The target is uroporphyrin-III C-methyltransferase.

Target sequence: MVIQLKRIYEETEEKEGRRVLVDGVWPRGIAKDKAKVDEWARDVAPSKQLRQWFSHDPEKFDEFKEKYKQELEQNTEQAEALDQLKQTVREQNKQVTLVFAAKEETYNHARVLKEILDRQPKDS

Starting nanobody, numbered sequentially along the chain: EVQLVESGGGLVQPGRSLTLSCAASGFTVSDKVGGWYRQAPGKQRELVAAIDRDDIDYADSVKGRFTISRDNAKNSIYLQMNSLRPEDTALYYCAILYHKRVGGTYIPDEDYWGQGTQVTVSS

Backbone model:
């Protein structure tokens, strides 16, 4: 079972499991009933400053990843959101899709979250 | 009970300005995602501007001309519309995207919408 990543603007598929939006703001131009988001982990998203600095630049992705992980460890609200997201993934037996709005499908924060979630200890 | 009441629409000439107001009751706007949306005849409803605490976003078509703001003391959200164009003609809605906070996450709940206020920019 694999945690999936998907742009929120793509058609939903049956095997996506629980759809968790991981953006800090609601994606533009999509109605809530069409997004079919089961959960909005808005507080897990990178800070506004970090997101603006990164701008999905592939050359900055390694540095972005380190800065984002530091935010997730040091900011109480982001840490709580990450802990909840870890719990959701365990409860759903990895039947979770992280949804995001960015056109850049590879060098984004959802990929960083997937790496973190794939490495979490089982049942603890 | 939750209510959103828009005001400030009207008929104006191109190049003029309008200020839309959205007064909320039954909840506090300061901790919600608020926004202005518009629907022109024959088009889908689109986001014009959104505000969530310090985060503000604008549709590309209105950047530099429109400004969203919030007055927490008046529990209100505003849209200042400058340099109006005929293309801005639409029914403008105030909306609050409501998600219930449960622990460290947010679960979808019912959104709140105003009834809309008409803005008509006639050449």
């Amino acid at each position: 079972m694999v945690i999936q990543l998907k742009r929120i603007y793509e058609e939903t598929e049956e095997k996506e499991g629980r759809r968790v939006l991981v953006d800090g703001v609601w994606p533009r131009g999509i109605a809530k009933d069409k997004a079919k988001v089961d959960e909005w982990a808005r507080d897990v998203a990178p800070s506004k400053q970090l997101r603006q600095w990164f701008s999905h630049d592939p050359e900055k992705f390694d540095e972005f990843k380190e800065k984002y992980k530091q935010e997730l460890e040091q900011n109480t609200e982001q840490a709580e959101a990450l802990d909840q997201l870890k719990q959701t993934v365990r409860e759903q037996n990895k039947q979770v899709t992280l949804v995001f709005a960015a056109k850049e499908e590879t060098y984004n924060h959802a990929r960083v979250l997937k790496e973190i979630l794939d490495r979490q200890p089982k049942d603890s | 009970e939750v209510q959103l009441v828009e005001s400030g629409g009207g008929l104006v000439q191109p190049g003029r300005s309008l200020t839309l107001s959205c007064a909320a009751s039954g909840f506090t706007v300061s901790d919600k995602v608020g926004g202005w949306y518009r629907q022109a005849p024959g088009k889908q409803r689109e986001l014009v501007a959104a505000i969530d605490r310090d985060d503000i976003d604008y549709a590309d078509s209105v950047k530099g001309r429109f400004t969203i703001s919030r007055d927490n003391a008046k529990n209100s959200i505003y849209l200042q519309m400058n340099s109006l164009r005929p293309e801005d003609t639409a029914l403008y809605y105030c909306a609050i995207l409501y998600h219930k906070r449960v622990g460290g996450t947010y679960i979808p709940d019912e959104d709140y919408w105003g009834q809309g206020t008409q803005v008509t920019v006639s050449s």

All structures and outcomes here come from computational prediction, and none has been measured in an assay.

Trial 1 changes D to L at position 57, in the binder's CDR2, and predicted binding is essentially unchanged relative to the parent sequence, meaning the best design so far. The aspartate rests against target R28, whereas leucine finds no lasting partner. A new backbone hydrogen bond from binder D31 to target R42 may offset the loss. D57 stays.

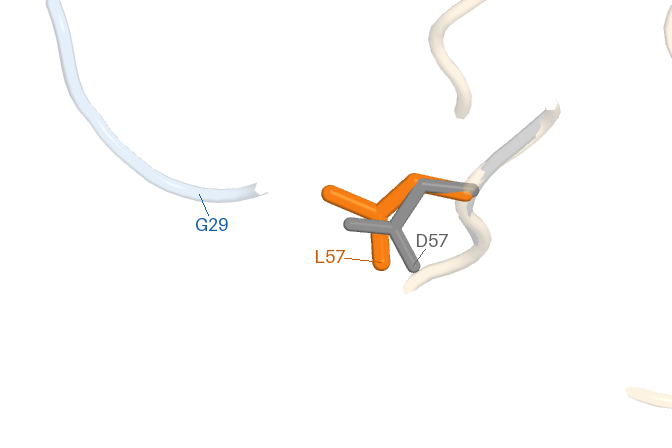
D to L at position 57 near target G29, with the old binder laid onto the new pose, the old side chain gray, the new one orange and the target blue. Only one of the repeated predictions is pictured each time, with dashes for its possible hydrogen bonds; only those that persist from model to model count as bonds in the text.

In trial 2, D to T at position 52, also in CDR2, is predicted to make a poorer binder than the parent sequence. D52 forms a salt bridge with target R42, which neutral threonine cannot reproduce. Loss of that charge pair is a likely cause, although the variant cannot be placed reliably on the target. D52 is retained.

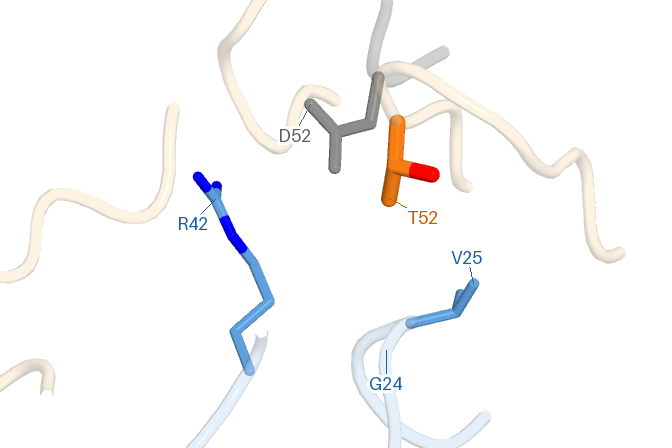
D to T at position 52, with target G24, V25 and R42.

Trial 3, Y to K at position 106 in CDR3, is computed to reduce affinity. The tyrosine lies against target W40 and R42 and hydrogen-bonds to D43, while its backbone pairs with that of W40. Lysine removes the ring and could bring a positive charge near R42, but the variant's placement is too uncertain to confirm this. It is set aside.

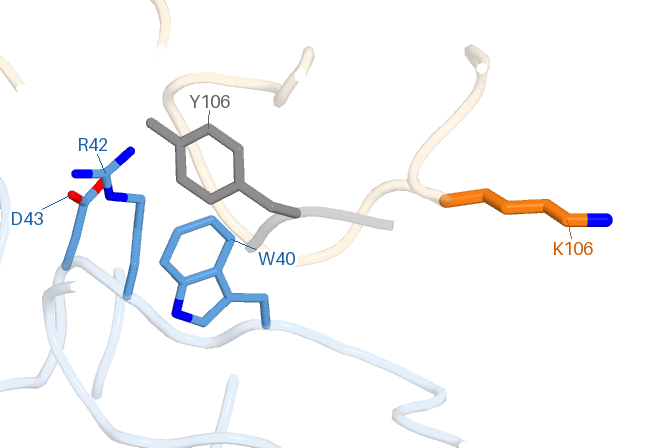
Y to K at position 106, with the variant laid onto the earlier design's pose beside target W40, R42 and D43.

Trial 4 changes D to I at position 109 in CDR3, and predicted binding improves greatly. D109 makes a backbone hydrogen bond to target K32, whereas isoleucine only grazes that residue. Target K32 also loses a hydrogen bond from binder Y98 and a salt bridge with binder D111. In exchange, binder V33 and P108 settle against target W26, P108 leaves target D38, and binder R53 meets target R42. The benefit may therefore come from better packing around the substitution, since isoleucine itself touches so little. This variant becomes the parent sequence.

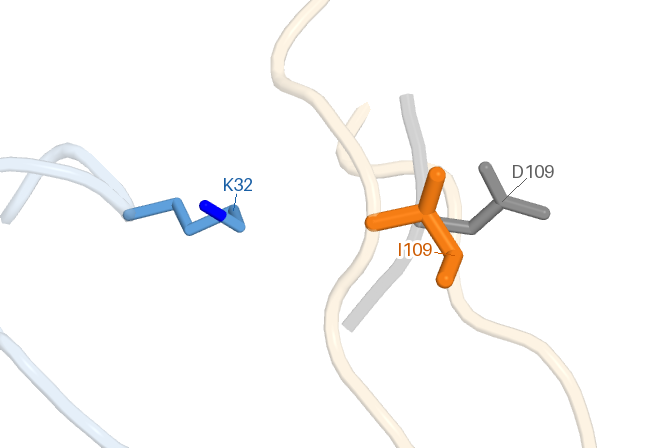
D to I at position 109, with target K32.

In trial 5, D to Q at position 55 in CDR2 is predicted to leave a far poorer binder. Both side chains lie against target V25, but only aspartate forms a salt bridge with target K48. The charge thus appears to matter, and a new backbone hydrogen bond from binder I109 to target K32 does not compensate. D55 stays.

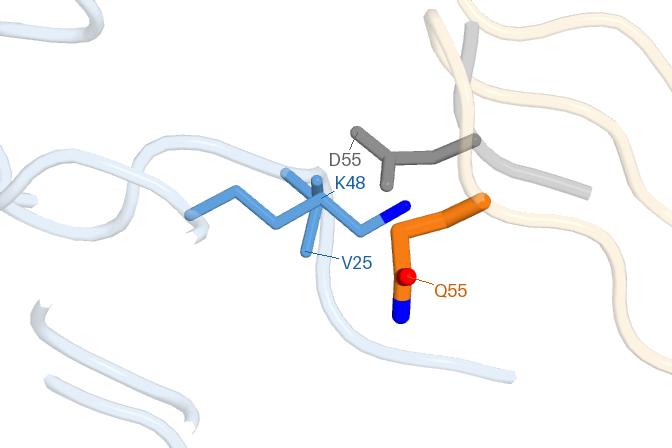
D to Q at position 55, with target V25 and K48.

Trial 6, K to Q at position 32 in the binder's CDR1, is modelled as an affinity-enhancing substitution. Neither residue holds a steady contact with the target, so the contacts do not explain the gain. Shedding a positive charge might help against a site bearing several arginines and lysines, but that is conjecture. Q32 joins I109 in the parent sequence.

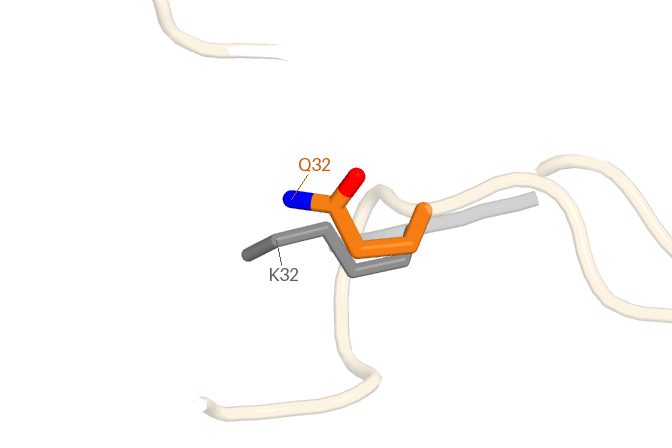
K to Q at binder position 32, with no target residue close enough to draw.

Trial 7 changes D to F at position 111 in CDR3, and predicted binding weakens. The aspartate touches target A31 and K32 and hydrogen-bonds to the K32 backbone. Phenylalanine has no polar group for that bond and keeps only the A31 contact. Binder V33 also parts from target W26, and binder D57 from target R28, suggesting that the bulky ring disturbs the wider fit. The substitution is dropped.

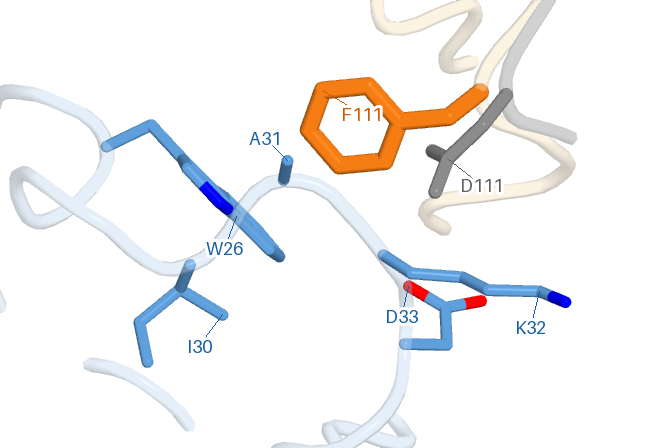
D to F at position 111, with target W26, I30, A31, K32 and D33.

In trial 8, I to T at position 109 is predicted to give a much poorer binder than the parent sequence. Threonine restores the backbone hydrogen bond to target K32, and binder D111 trades its bond to that residue's backbone for a salt bridge. Binder H99 gains a hydrogen bond to target R42, while binder D57 leaves target R28. The arrangement partly recalls that of D109, and its added polar contacts seem not to replace what a nonpolar side chain provides. I109 stays.

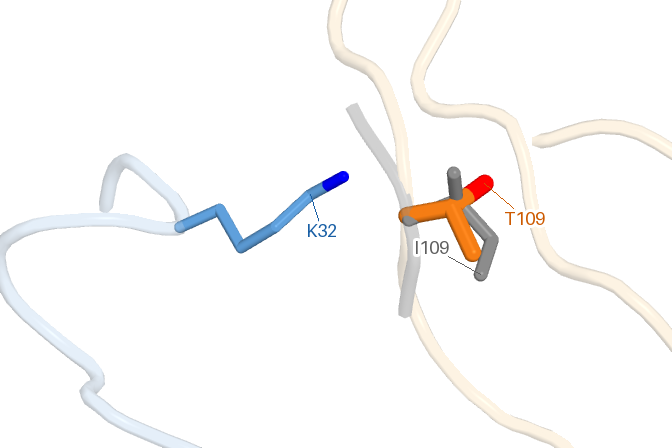
I to T at position 109, with target K32.

Trial 9, D to Q at position 111, is computed to be roughly neutral for affinity. Glutamine preserves the contact with target A31 and the hydrogen bond to the target K32 backbone. Binder L97 now leans on that lysine, and binder H99 bonds to target R42. Set beside the phenylalanine result, this suggests that position 111 needs a hydrogen-bond acceptor more than a negative charge. The parent sequence keeps D111.

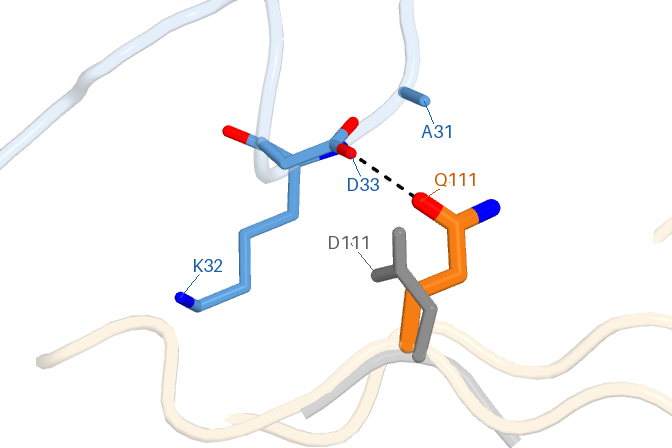
D to Q at position 111, with target A31, K32 and D33.

Trial 10 changes Y to T at position 106, and predicted binding stays about the same. Threonine maintains the backbone pairing and packing with target W40 but gives up R42 and D43, and binder P108 leaves target E39. Other binder residues may cover the loss, as H99 hydrogen-bonds to R42 and R101 forms a salt bridge with D43. The ring appears dispensable here, though Y106 is retained.

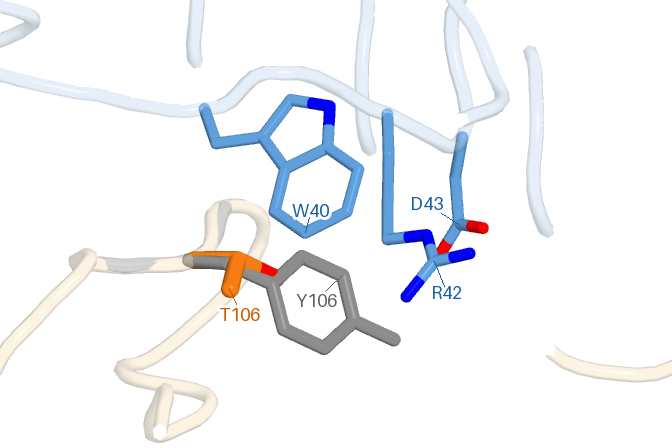
Y to T at position 106, with target W40, R42 and D43.

In trial 11, Y to K at position 106, now alongside Q32 and I109, is predicted to make a far poorer binder. As with threonine, the target W40 contacts survive, binder R101 pairs with target D43, and binder P108 leaves target E39. Lysine, however, puts a positive charge close to target R42. Repulsion is therefore a more plausible explanation than loss of the ring alone. The variant is discarded.

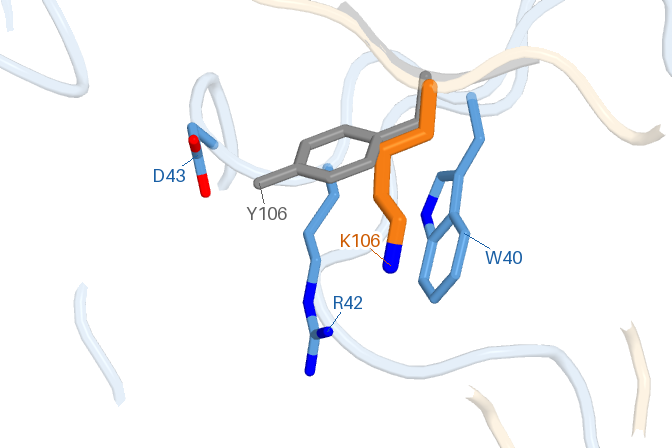
Y to K at position 106, with target W40, R42 and D43.

Trial 12, P to L at position 108 in CDR3, is modelled as approximately affinity-neutral. Proline sits against target W26, K32 and E39. Leucine keeps the first two and exchanges E39 for V37 and W40, while binder H99 bonds to target R42. This partly aromatic surface seems to accept either nonpolar side chain, and P108 stays.

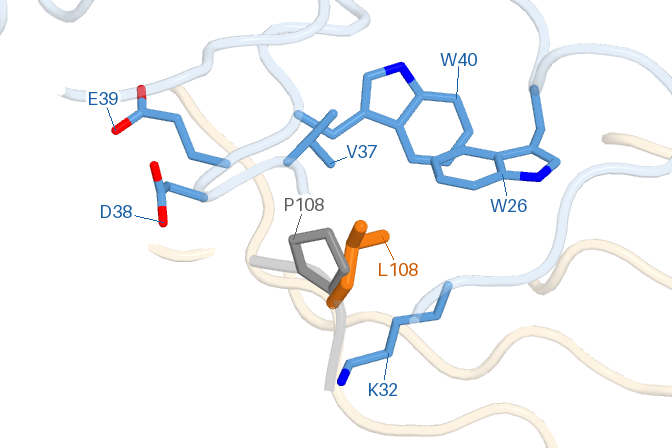
P to L at position 108, with target W26, K32, V37, D38, E39 and W40.

Trial 13 changes T to Y at position 105 in CDR3, and predicted binding weakens sharply. Threonine fits against target E39 and Q84 and hydrogen-bonds to both E39 and the W40 backbone. Tyrosine reaches further, adding target V20, A41 and L85 and a bond to the L85 backbone, but forfeits both original hydrogen bonds. Neighbouring binder Y106 also loses its bond to target D43. Broader contact is apparently a poor exchange for a small, well-placed hydroxyl, and T105 is kept.

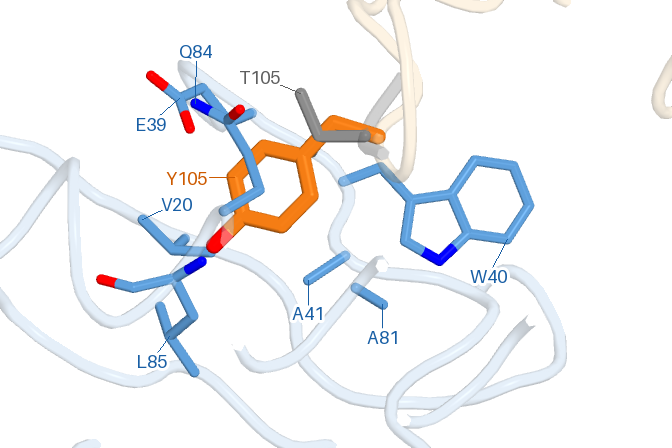
T to Y at position 105, with target V20, E39, W40, A41, A81, Q84 and L85.

In trial 14, V to I at position 29 in CDR1 is predicted to leave the binder about as strong as the parent sequence. Neither side chain engages the target consistently, so an extra methylene group presumably matters little. The substitution is not carried forward.

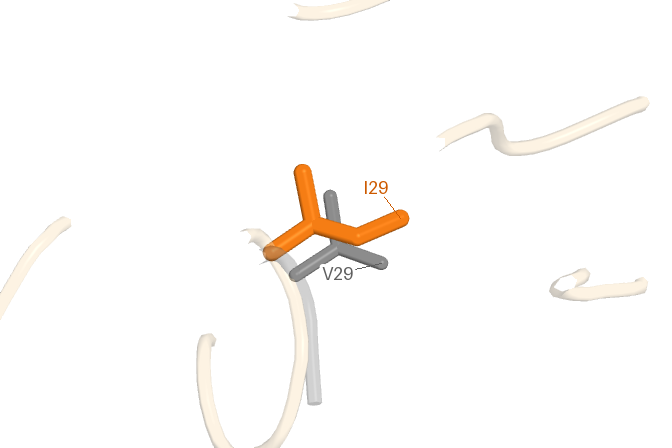
V to I at position 29, with no target residue close enough to draw.

Trial 15, G to S at position 104 in CDR3, is computed to enhance affinity. Glycine only brushes E80, A81 and Q84 on a target helix, whereas serine rests against E80. Binder P108 leaves target K32, and binder H99 bonds to target R42, although that bond also appears in neutral and poorer variants. The small side chain may help by meeting the helix and by restraining a loop that glycine leaves flexible. S104 enters the parent sequence.

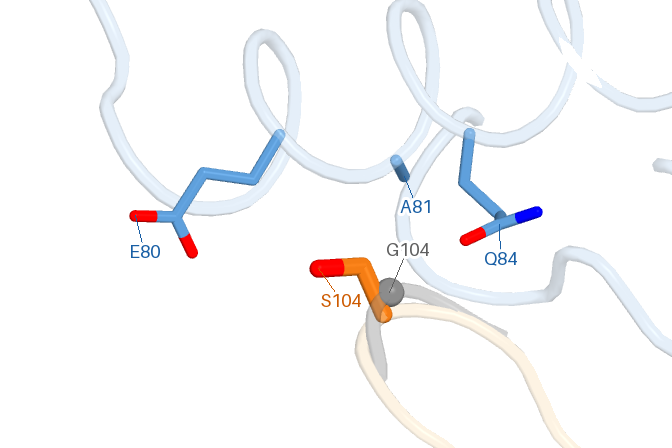
G to S at position 104, with target E80, A81 and Q84.

Trial 16 changes I to V at position 109, and predicted binding is little altered relative to the new parent sequence. Both residues merely skim target K32, and a new salt bridge between binder D55 and target R51 brings no clear advantage. Valine is also branched and nonpolar, which may be all this position requires. I109 remains.

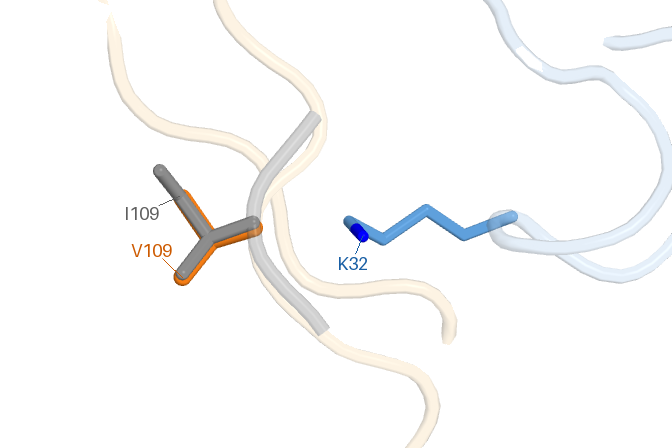
I to V at position 109, with target K32.

In trial 17, I to T at position 109, this time with S104 present, is again predicted to yield a much poorer binder. Threonine, like isoleucine, hardly meets target K32. Binder Y98 and P108 gain contacts with that lysine, while packing is lost between binder Y106 and target D43 and between binder D111 and target A31. Because threonine and valine are nearly the same shape, polarity is the likely liability, perhaps through its effect on the loop's conformation. The substitution is rejected.

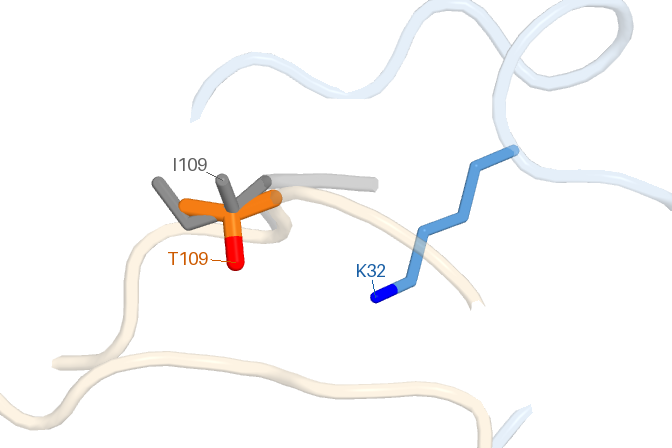
I to T at position 109, beside target K32.

Trial 18, Y to M at position 106, is modelled as affinity-reducing. Methionine keeps the backbone pairing with target W40 and lies against W40 and R42, but loses the hydrogen bond to D43. Binder R101 pairs with D43 instead, and binder L47 and H99 reach target G29 and W26, respectively. However, H99 loses its bond to R42, and binder T105 its packing against target E39 and Q84. Since threonine is tolerated at position 106 in an earlier parent sequence, these secondary losses may matter more than the missing D43 bond. Y106 stays.

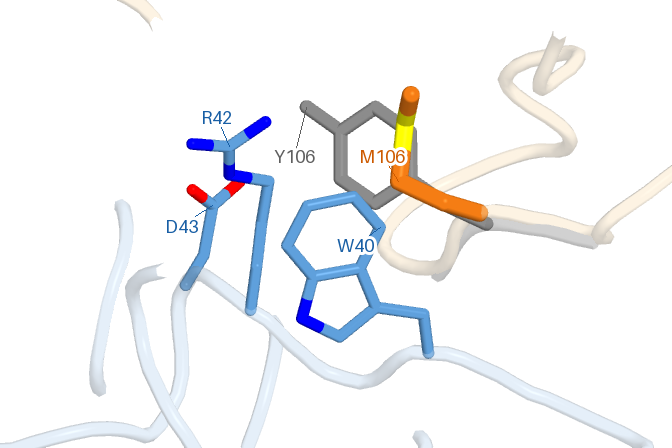
Y to M at position 106, with target W40, R42 and D43.

The best design of the series carries K to Q at position 32, G to S at position 104 and D to I at position 109. It is predicted to bind far better than the starting nanobody, and its interface is modelled with confidence.

Final sequence: EVQLVESGGGLVQPGRSLTLSCAASGFTVSDQVGGWYRQAPGKQRELVAAIDRDDIDYADSVKGRFTISRDNAKNSIYLQMNSLRPEDTALYYCAILYHKRVGSTYIPIEDYWGQGTQVTVSS

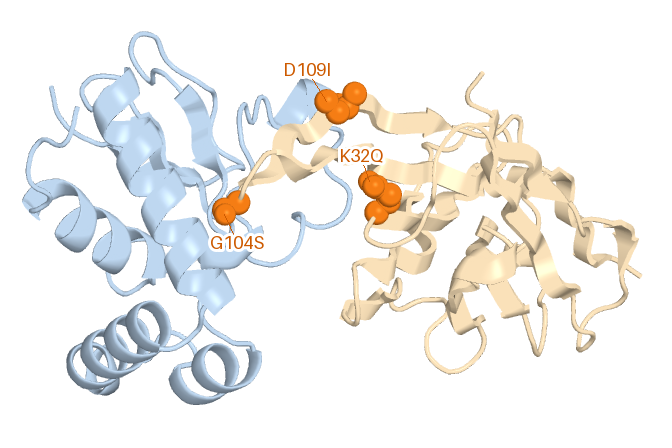
The whole final complex, with the target pale blue, the binder pale orange and the side chains that differ from the start as orange spheres.

Against this target, the predictions favor a binder that covers W26 and W40, here with V33, L97, H99, Y106 and P108, and answers the nearby basic residues with an acidic CDR2. Aspartate is preferred at binder position 52, facing target R42, and at 55, although its bridge to target K48 does not persist in the final model. Position 57 is more forgiving, and away from the contacts glutamine is favored over lysine at binder position 32.

In CDR3, the predictions favor serine at 104 against the target helix, threonine at 105 to bond with target E39 and the W40 backbone, and tyrosine at 106, where threonine can also serve. Position 108 takes proline or leucine, 109 calls for a branched nonpolar residue despite its scant contact, and 111 needs an acceptor for the target K32 backbone. They disfavor neutralizing positions 52 or 55, large aromatic rings at 105 or 111, methionine and especially lysine at 106, and polar side chains at 109.